Designing a helical minibinder for a Legionella hydrogenase expression/formation protein

The target is a hydrogenase expression/formation protein from Legionella geestiana, or possibly one domain of it.

Target sequence: MTRLRVLGIGSPFGDDRLGWEVIKGLQQCAPLQALTDDKLQLQCCDRPGMRLLELMRNAQSVILIDAVKSGARPGTLHALQMSDLAGLNAPFSSHASGVADALKMGEVLKLLPPELLIYGIAIEDAGAGFIGTKHARDVVKRLVSRIAKRILTQY

Starting binder, 91 residues: MSEDEGIELTDEELERFEKRLELLEARERKLRKKLKRFLEEVASNPDVDREEALREFIRMLDALVNISYMVHLRKMRLRRIRERRRRREER

Structure prediction before any mutation:
Amino acid sequence: MTRLRVLGIGSPFGDDRLGWEVIKGLQQCAPLQALTDDKLQLQCCDRPGMRLLELMRNAQSVILIDAVKSGARPGTLHALQMSDLAGLNAPFSSHASGVADALKMGEVLKLLPPELLIYGIAIEDAGAGFIGTKHARDVVKRLVSRIAKRILTQY
Amino acid sequence: MSEDEGIELTDEELERFEKRLELLEARERKLRKKLKRFLEEVASNPDVDREEALREFIRMLDALVNISYMVHLRKMRLRRIRERRRRREER
Repeated sequence: MTRLRVLGIGSPFGDDRLGWEVIKGLQQCAPLQALTDDKLQLQCCDRPGMRLLELMRNAQSVILIDAVKSGARPGTLHALQMSDLAGLNAPFSSHASGVADALKMGEVLKLLPPELLIYGIAIEDAGAGFIGTKHARDVVKRLVSRIAKRILTQY
Repeated sequence: MSEDEGIELTDEELERFEKRLELLEARERKLRKKLKRFLEEVASNPDVDREEALREFIRMLDALVNISYMVHLRKMRLRRIRERRRRREER
């Protein structure tokens, strides 16, 4: 069992890579590199679908990072906890990754980790150009810093 | 992602591409509706065979993710095709 697992969800195409960029930033954070695998695991996931539930097994706490089509301006950061996702019918719609659907089934079958936090980075439908902008790099850096601070405060 | 560089579509070819995308989107919507209904059935029946329900949900969600991704890629390609045509018409 690990204390914390951070999963960057995405695909190799367009702005769907943003979750992976956050993971890469966390992997380059020197204070986190000192943590053992039983305290912190960082992983990129390519369109996991229902494998998301398996990827969350044996972790006390899971942070999911995903690009989302929320209707907000590209780069808008959404932060949700399990309590904020009561029913998982919020207007925050799932995108092609299947995260919301997997989480709903996991809730029904009692397969979710005890602690779950989701960070969504807003993108446009069919968007490909945001990830290359300075704004996108700044958003990724801010999220890396926020997550790293949360991790390091626990240890 | 592979690009179709240099290929200019006729109006008929573009219309065919758009119609095929619409059909794929319709399949995506139908499968999403089926998945939502299945989830509701599992949630409302405490006696459901959990292993069988999980296996069926996995199959349906994998299919949905694949279709949704194909829609995403075709939308990206369509956006590029339309941009290229607009630039040529402006010249």

The target's site has a helical part, including Met50, Asp101, Met105 and Leu109, and a loop region, including Phe13, Ala96 and Glu124 to Ala128. The binder meets it with its second and third helices. All structures and outcomes here are computed, not measured. Each mutant is compared with the parent sequence, the best design so far. Replacements are always in the binder, and the residues they contact belong to the target.

1. Met76→Tyr/Arg79→Ala. In the third helix, Met76 rests on Ala126, while Arg79 grazes Asp125 to Gly127. Predicted engagement of the target wanes. Tyr76 reaches Phe13 and Ala128, Ala79 has no lasting partner, and binder Ser68 loses Ala96. The bulky ring may displace this end of the helix, or the arginine may be missed.

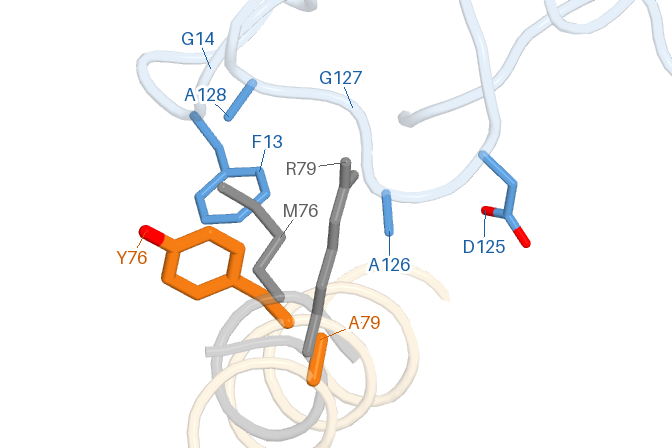
Met76→Tyr/Arg79→Ala near target Phe13 and Asp125 to Ala128, with old side chains gray, new ones orange and target residues blue. Each close-up shows one of several predicted models, with close polar atoms joined by dashes; the discussion ignores those that don't recur across predictions.

2. Phe57→Leu/Met76→Ile. Phe57, also in the third helix, lies against Met50, Asp101 and Met105, and Met76 against Ala126. With this pair, the binder is expected to fall far below the parent sequence. No reliable pose emerges. Leucine may be too small to bridge the two target methionines, although Ile76 could share the blame.

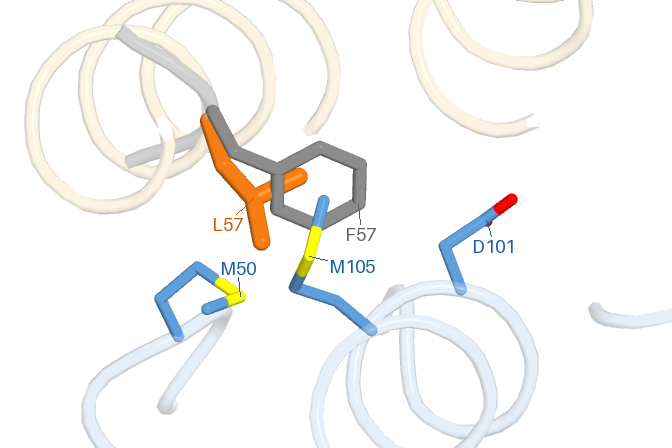
Phe57→Leu, overlaid on the parent pose, with target Met50, Asp101 and Met105.

3. Ile58→Met/Lys75→Tyr. Ile58 contacts Met50, and Lys75 forms a salt bridge with Asp125. In the modelled ranking, the mutant underperforms the parent. Met58 keeps Met50, but Tyr75 trades the salt bridge for packing on Ala126, and binder Ser68 leaves Ala96. Losing the charge pair is a plausible cost.

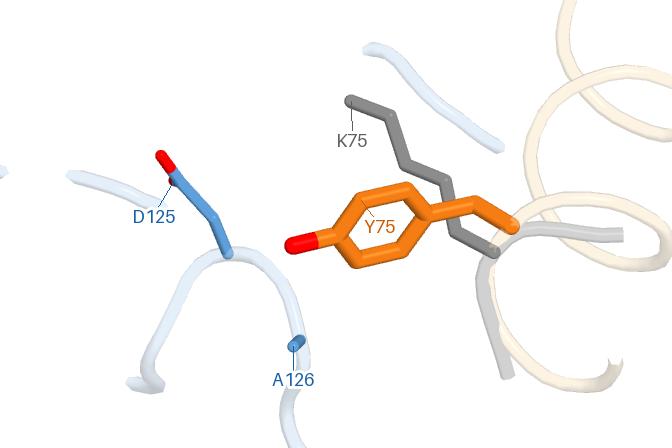
Lys75→Tyr beside target Asp125 and Ala126.

4. Ala43→Met/Tyr69→Ile. Ala43, in the second helix, touches Val108, while Tyr69, in the third, spans Ser11, Phe13 and Arg47. Predicted binding is down. Ile69 retains only Phe13. Met43 still meets Val108, but binder Phe38 and Val42 both lose Met105, suggesting that the longer side chain props the second helix away.

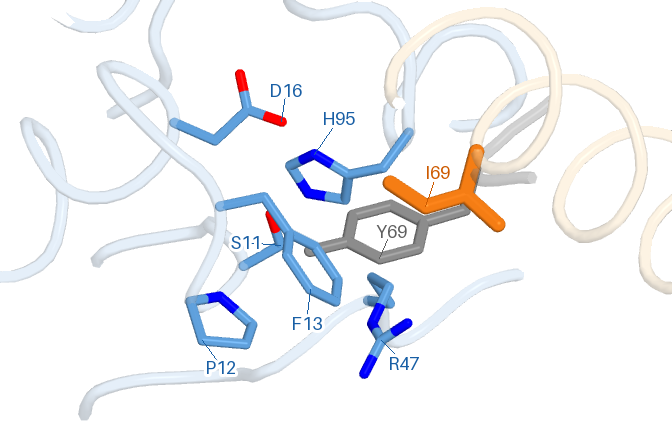
Tyr69→Ile among target Ser11, Pro12, Phe13, Asp16, Arg47 and His95.

5. Phe57→Arg/Ser68→Thr. Phe57 covers Met50, Asp101 and Met105, and Ser68 sits against Ala96. The computed outcome is a large loss. The mutant cannot be placed with confidence. Arginine might in principle pair with Asp101, but a charge between two methionines is probably costly. The effect of Thr68 cannot be separated from this.

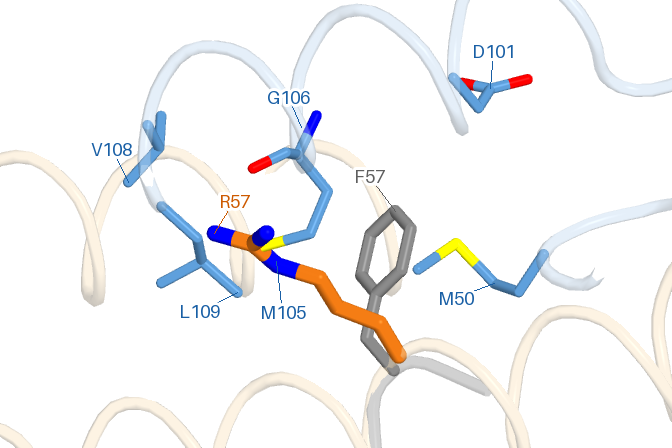
Phe57→Arg, overlaid on the parent pose, with target Met50, Asp101, Met105, Val108 and Leu109.

6. Arg32→His/Leu64→Phe. Arg32, in the second helix, makes a salt bridge with Asp101, which Leu64 brushes from the third. The mutant is predicted to bind more tightly and becomes the parent sequence. His32 hydrogen-bonds to Asp101, while Phe64 lightly touches Ala96 and Asp101. Elsewhere, binder Leu61 loses Asp101, binder His72 loses Ala126, and binder Lys75 approaches the like charge of target Lys69. These contacts do not readily explain the gain.

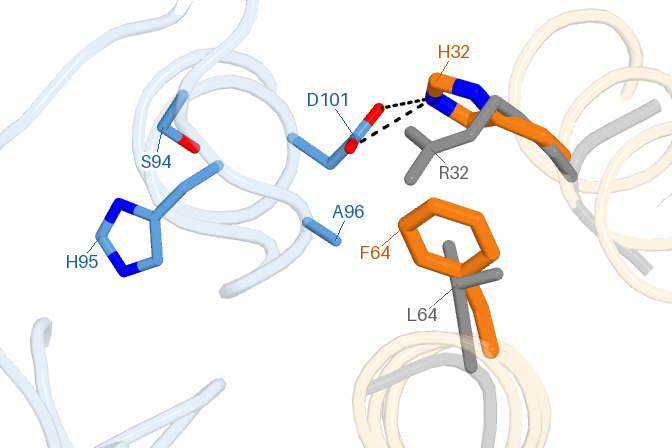
Arg32→His/Leu64→Phe with target Ser94, His95, Ala96 and Asp101.

7. Arg50→Leu/Ser68→Asp. Arg50, early in the third helix, lies along Leu109, and Ser68 adjoins Ala96. Modelled engagement falls sharply. No dependable pose remains. A carboxylate pressed against alanine could be hard to hydrate, and leucine lacks arginine's reach and polar tip.

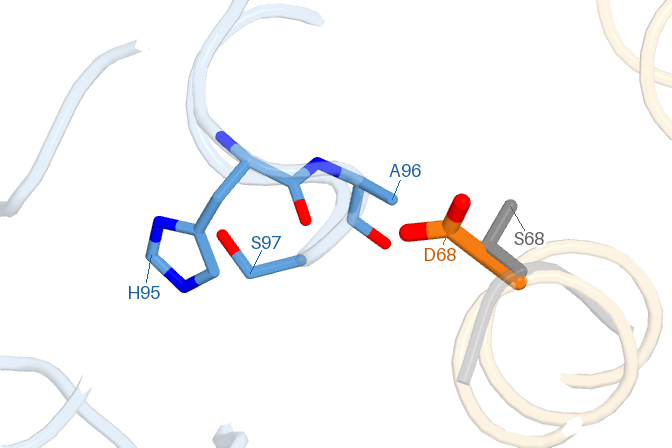
Ser68→Asp, overlaid on the parent pose, beside target His95, Ala96 and Ser97.

8. Ala43→Val/Ile58→Phe. Ala43 meets Val108, and Ile58 meets Met50. Carrying both replacements, the binder is expected to trail the parent by a wide margin. Its position on the target is unresolved. Both side chains grow, so crowding at either contact is a reasonable inference.

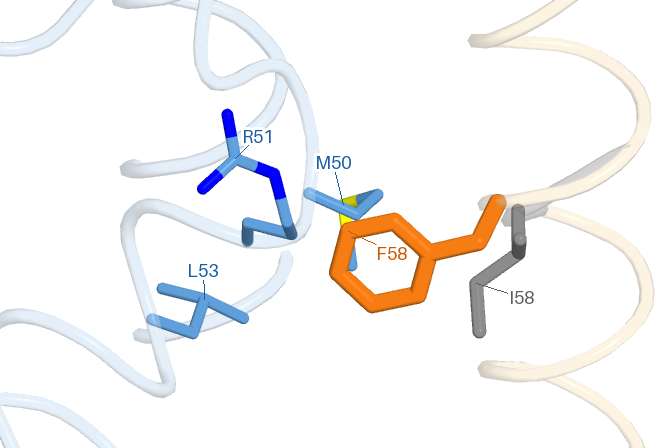
Ile58→Phe, overlaid on the parent pose, near target Met50, Arg51 and Leu53.

9. Tyr69→Gln/Leu73→Ile. In the current parent, Tyr69 contacts Ser11, Arg47 and Ser97 and hydrogen-bonds to His95, while Leu73 leans on Phe13. The mutant roughly matches the parent in predicted binding and is not carried forward. Gln69 lies against Phe13 and Arg47, Ile73 keeps Phe13, and binder His72 regains Ala126. An aromatic ring at 69 thus seems dispensable, at least alongside Ile73.

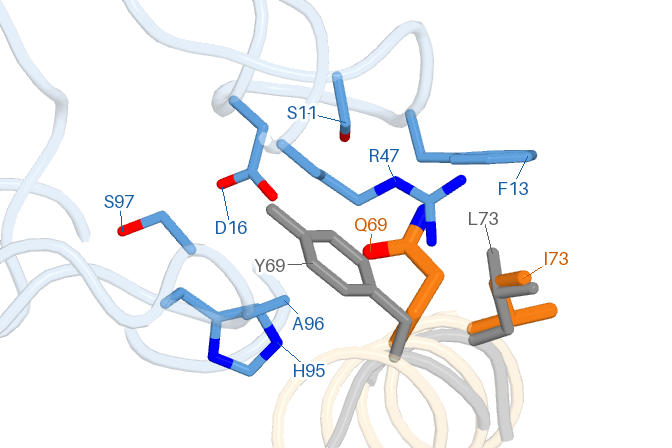
Tyr69→Gln/Leu73→Ile near target Ser11, Phe13, Arg47 and His95 to Ser97.

10. Met76→Arg/Arg79→Lys. Met76 now touches Phe13 and Ala126. Arg79 forms a salt bridge with Glu124 and a hydrogen bond to the Asp125 backbone. Predicted binding is down steeply. Arg76 keeps only Ala126, and Lys79 merely skims Glu124 to Ala126. Charge alone appears insufficient at 79, where arginine's broad guanidinium group can serve two partners, though the lost Phe13 contact may also matter.

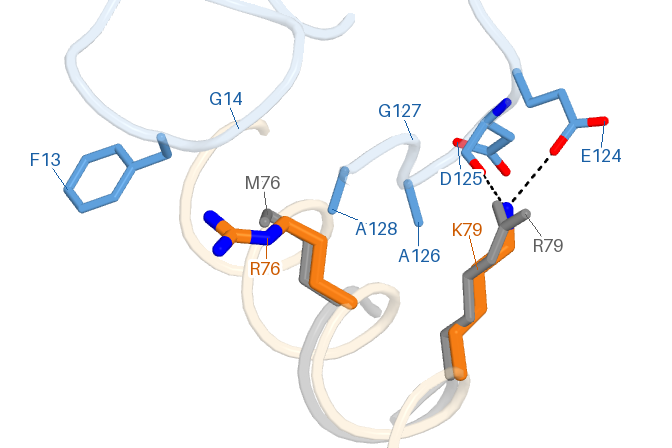
Met76→Arg/Arg79→Lys near target Phe13, Gly14 and Glu124 to Ala128.

11. Phe57→Ile/Tyr69→His. Phe57 spans Met50, Asp101 and Met105, while Tyr69 engages Ser11, Arg47, His95 and Ser97. Against the parent, the computed result is a heavy loss. No trustworthy pose is found. Since position 69 tolerates glutamine, suspicion falls mainly on removing the Phe57 ring, although His69 is not tested alone.

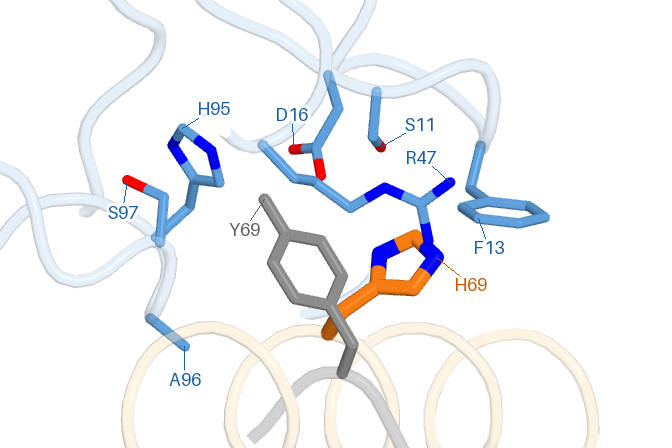
Tyr69→His, overlaid on the parent pose, near target Ser11, Phe13, Arg47 and His95 to Ser97.

12. Leu39→Phe/Met76→Val. Leu39, in the second helix, rests on Lys104 and Met105, and Met76 on Phe13 and Ala126. The mutant is predicted to bind much more loosely. Phe39 adds Val108, while Val76 loses Phe13. The ring may crowd the target helix despite its extra contact, or valine may be too short to fill the space beside the loops.

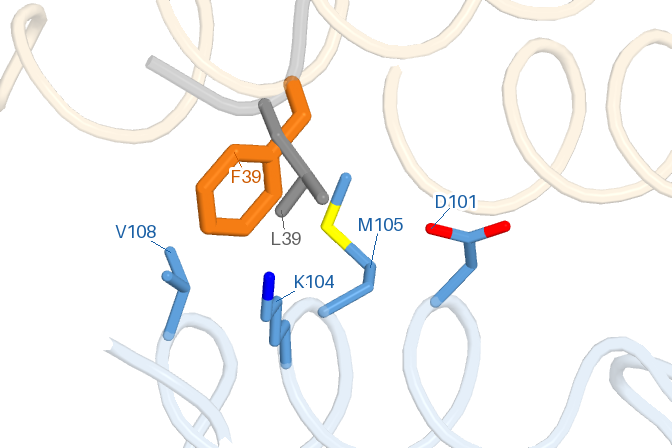
Leu39→Phe against target Asp101, Lys104, Met105 and Val108.

13. Ile58→Leu/Leu61→Ile. Ile58 touches Met50, and Leu61 nestles among Gly49, Met50, Gly98 and Ala102. Computed engagement weakens greatly. Leu58 keeps Met50 and Ile61 loses Gly49, while binder Leu54 gains Leu111 and binder Phe57 gains Ala102. Such modest shifts hardly explain the drop, though isoleucine's branch near the backbone may fit poorly at 61.

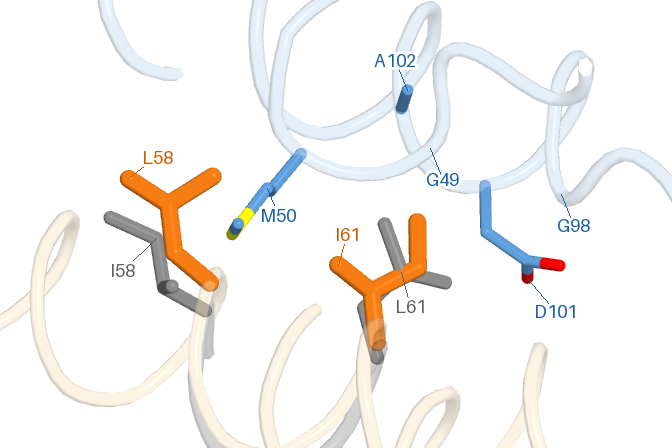
Ile58→Leu/Leu61→Ile with target Gly49, Met50, Gly98, Asp101 and Ala102.

14. Arg50→Glu/Phe64→Leu. Arg50 lies on Leu109, and Phe64 grazes Ala96 and Asp101. With these replacements, the binder is expected to underperform the parent. Glu50 still reaches Leu109, while Leu64 only brushes Asp101. Glutamate cannot donate a hydrogen bond to the target backbone, as Arg50 does in the starting design, but the return to leucine may also contribute.

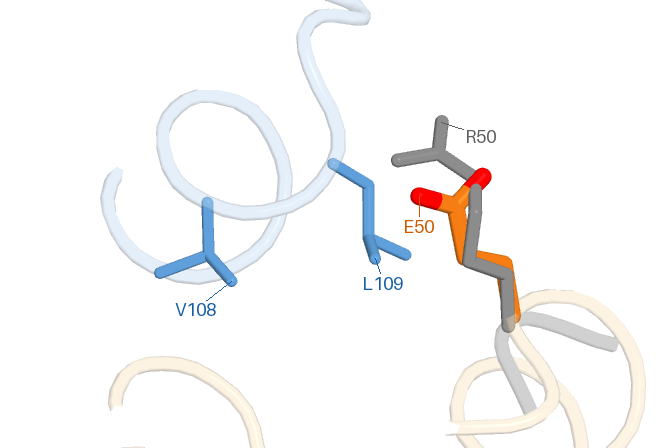
Arg50→Glu beside target Val108 and Leu109.

15. Leu39→Ile/Ile58→Gly. Leu39 contacts Lys104 and Met105, and Ile58 contacts Met50. The mutant far outperforms the parent in the predictions and becomes the new parent sequence. Ile39 adds Asp101, while Gly58 scarcely meets Met50. Binder Leu54 now reaches Met50 and Leu111, and binder Phe57 reaches Ala102. Removing bulk at 58 may let the helix settle closer, consistent with the losses in mutants carrying Met, Phe or Leu there. However, two of these new contacts also appear in mutant 13, and Ile39 may share the credit.

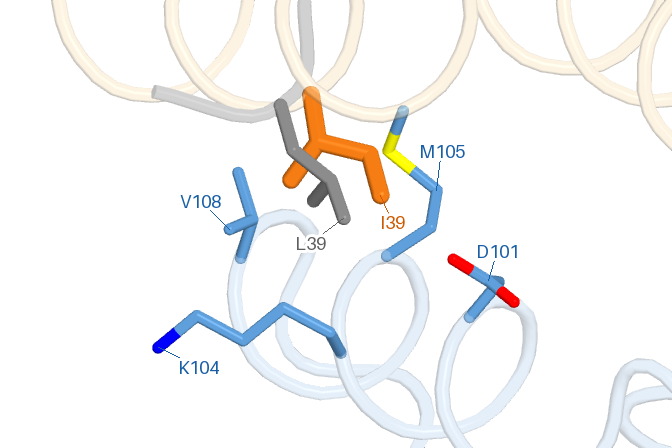
Leu39→Ile against target Asp101, Lys104, Met105 and Val108.

16. Val42→Ala/Leu61→Met. Val42, in the second helix, touches Met105, Val108 and Leu109, and Leu61 touches Gly49, Met50, Gly98 and Ala102. Predicted binding is about flat, and the parent is retained. Ala42 keeps only Met105, whereas Met61 preserves leucine's contacts and adds Asp101. Binder Arg50 and Ala53 gain Leu111 and Leu109 respectively, but binder Leu54 loses Met50 and Phe57 loses Ala102. The gains and losses may cancel.

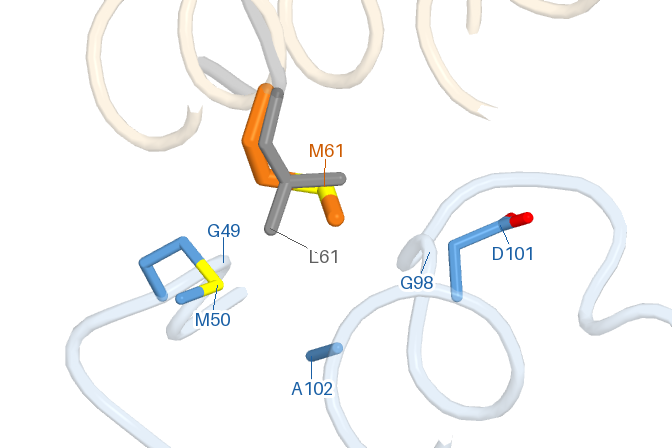
Leu61→Met among target Gly49, Met50, Gly98, Asp101 and Ala102.

The best design is mutant 15, carrying Arg32→His/Leu39→Ile/Ile58→Gly/Leu64→Phe. It is predicted to bind far better than the starting design, with a confidently modelled interface.

Final sequence: MSEDEGIELTDEELERFEKRLELLEARERKLHKKLKRFIEEVASNPDVDREEALREFGRMLDAFVNISYMVHLRKMRLRRIRERRRRREER

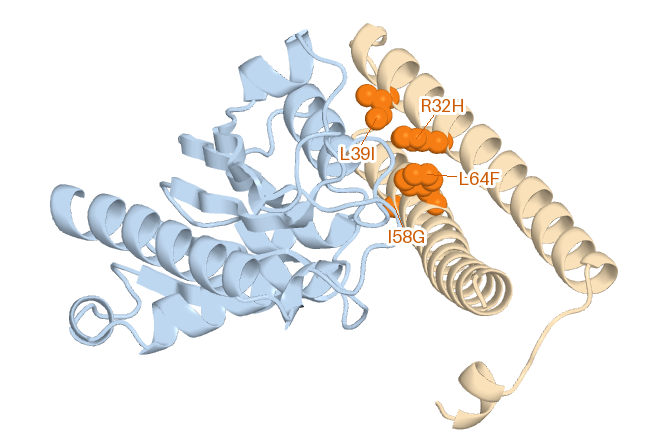
The final complex, with the target pale blue, the binder pale orange and side chains that differ from the start shown as orange spheres.

The predictions favor a closely fitted hydrophobic face over target Met50, Ala102, Met105, Val108 and Leu109. Binder Phe57 appears central, since every mutant replacing it lacks a reliable pose. Around it, the favored residues are Ile39, Val42 and Leu54, with leucine or methionine at 61 and small side chains at 43, 58 and 68. His32 supplies a hydrogen bond to target Asp101, with Phe64 nearby, and Arg50 bonds to the backbone of target Leu109.

At the target's loops, the predictions favor tyrosine or glutamine at 69 and leucine or isoleucine at 73 against Phe13, and flexible Met76 against Ala126. Binder Lys75 and Arg79 pair with target Asp125 and Glu124. The changes to avoid are added bulk at 43, 58 or 68, a ring at 39, isoleucine at 61, and loss of Phe57, Met76 or the basic residues at 50, 75 and 79. Because every mutant combines two replacements, these preferences for single positions remain inferences.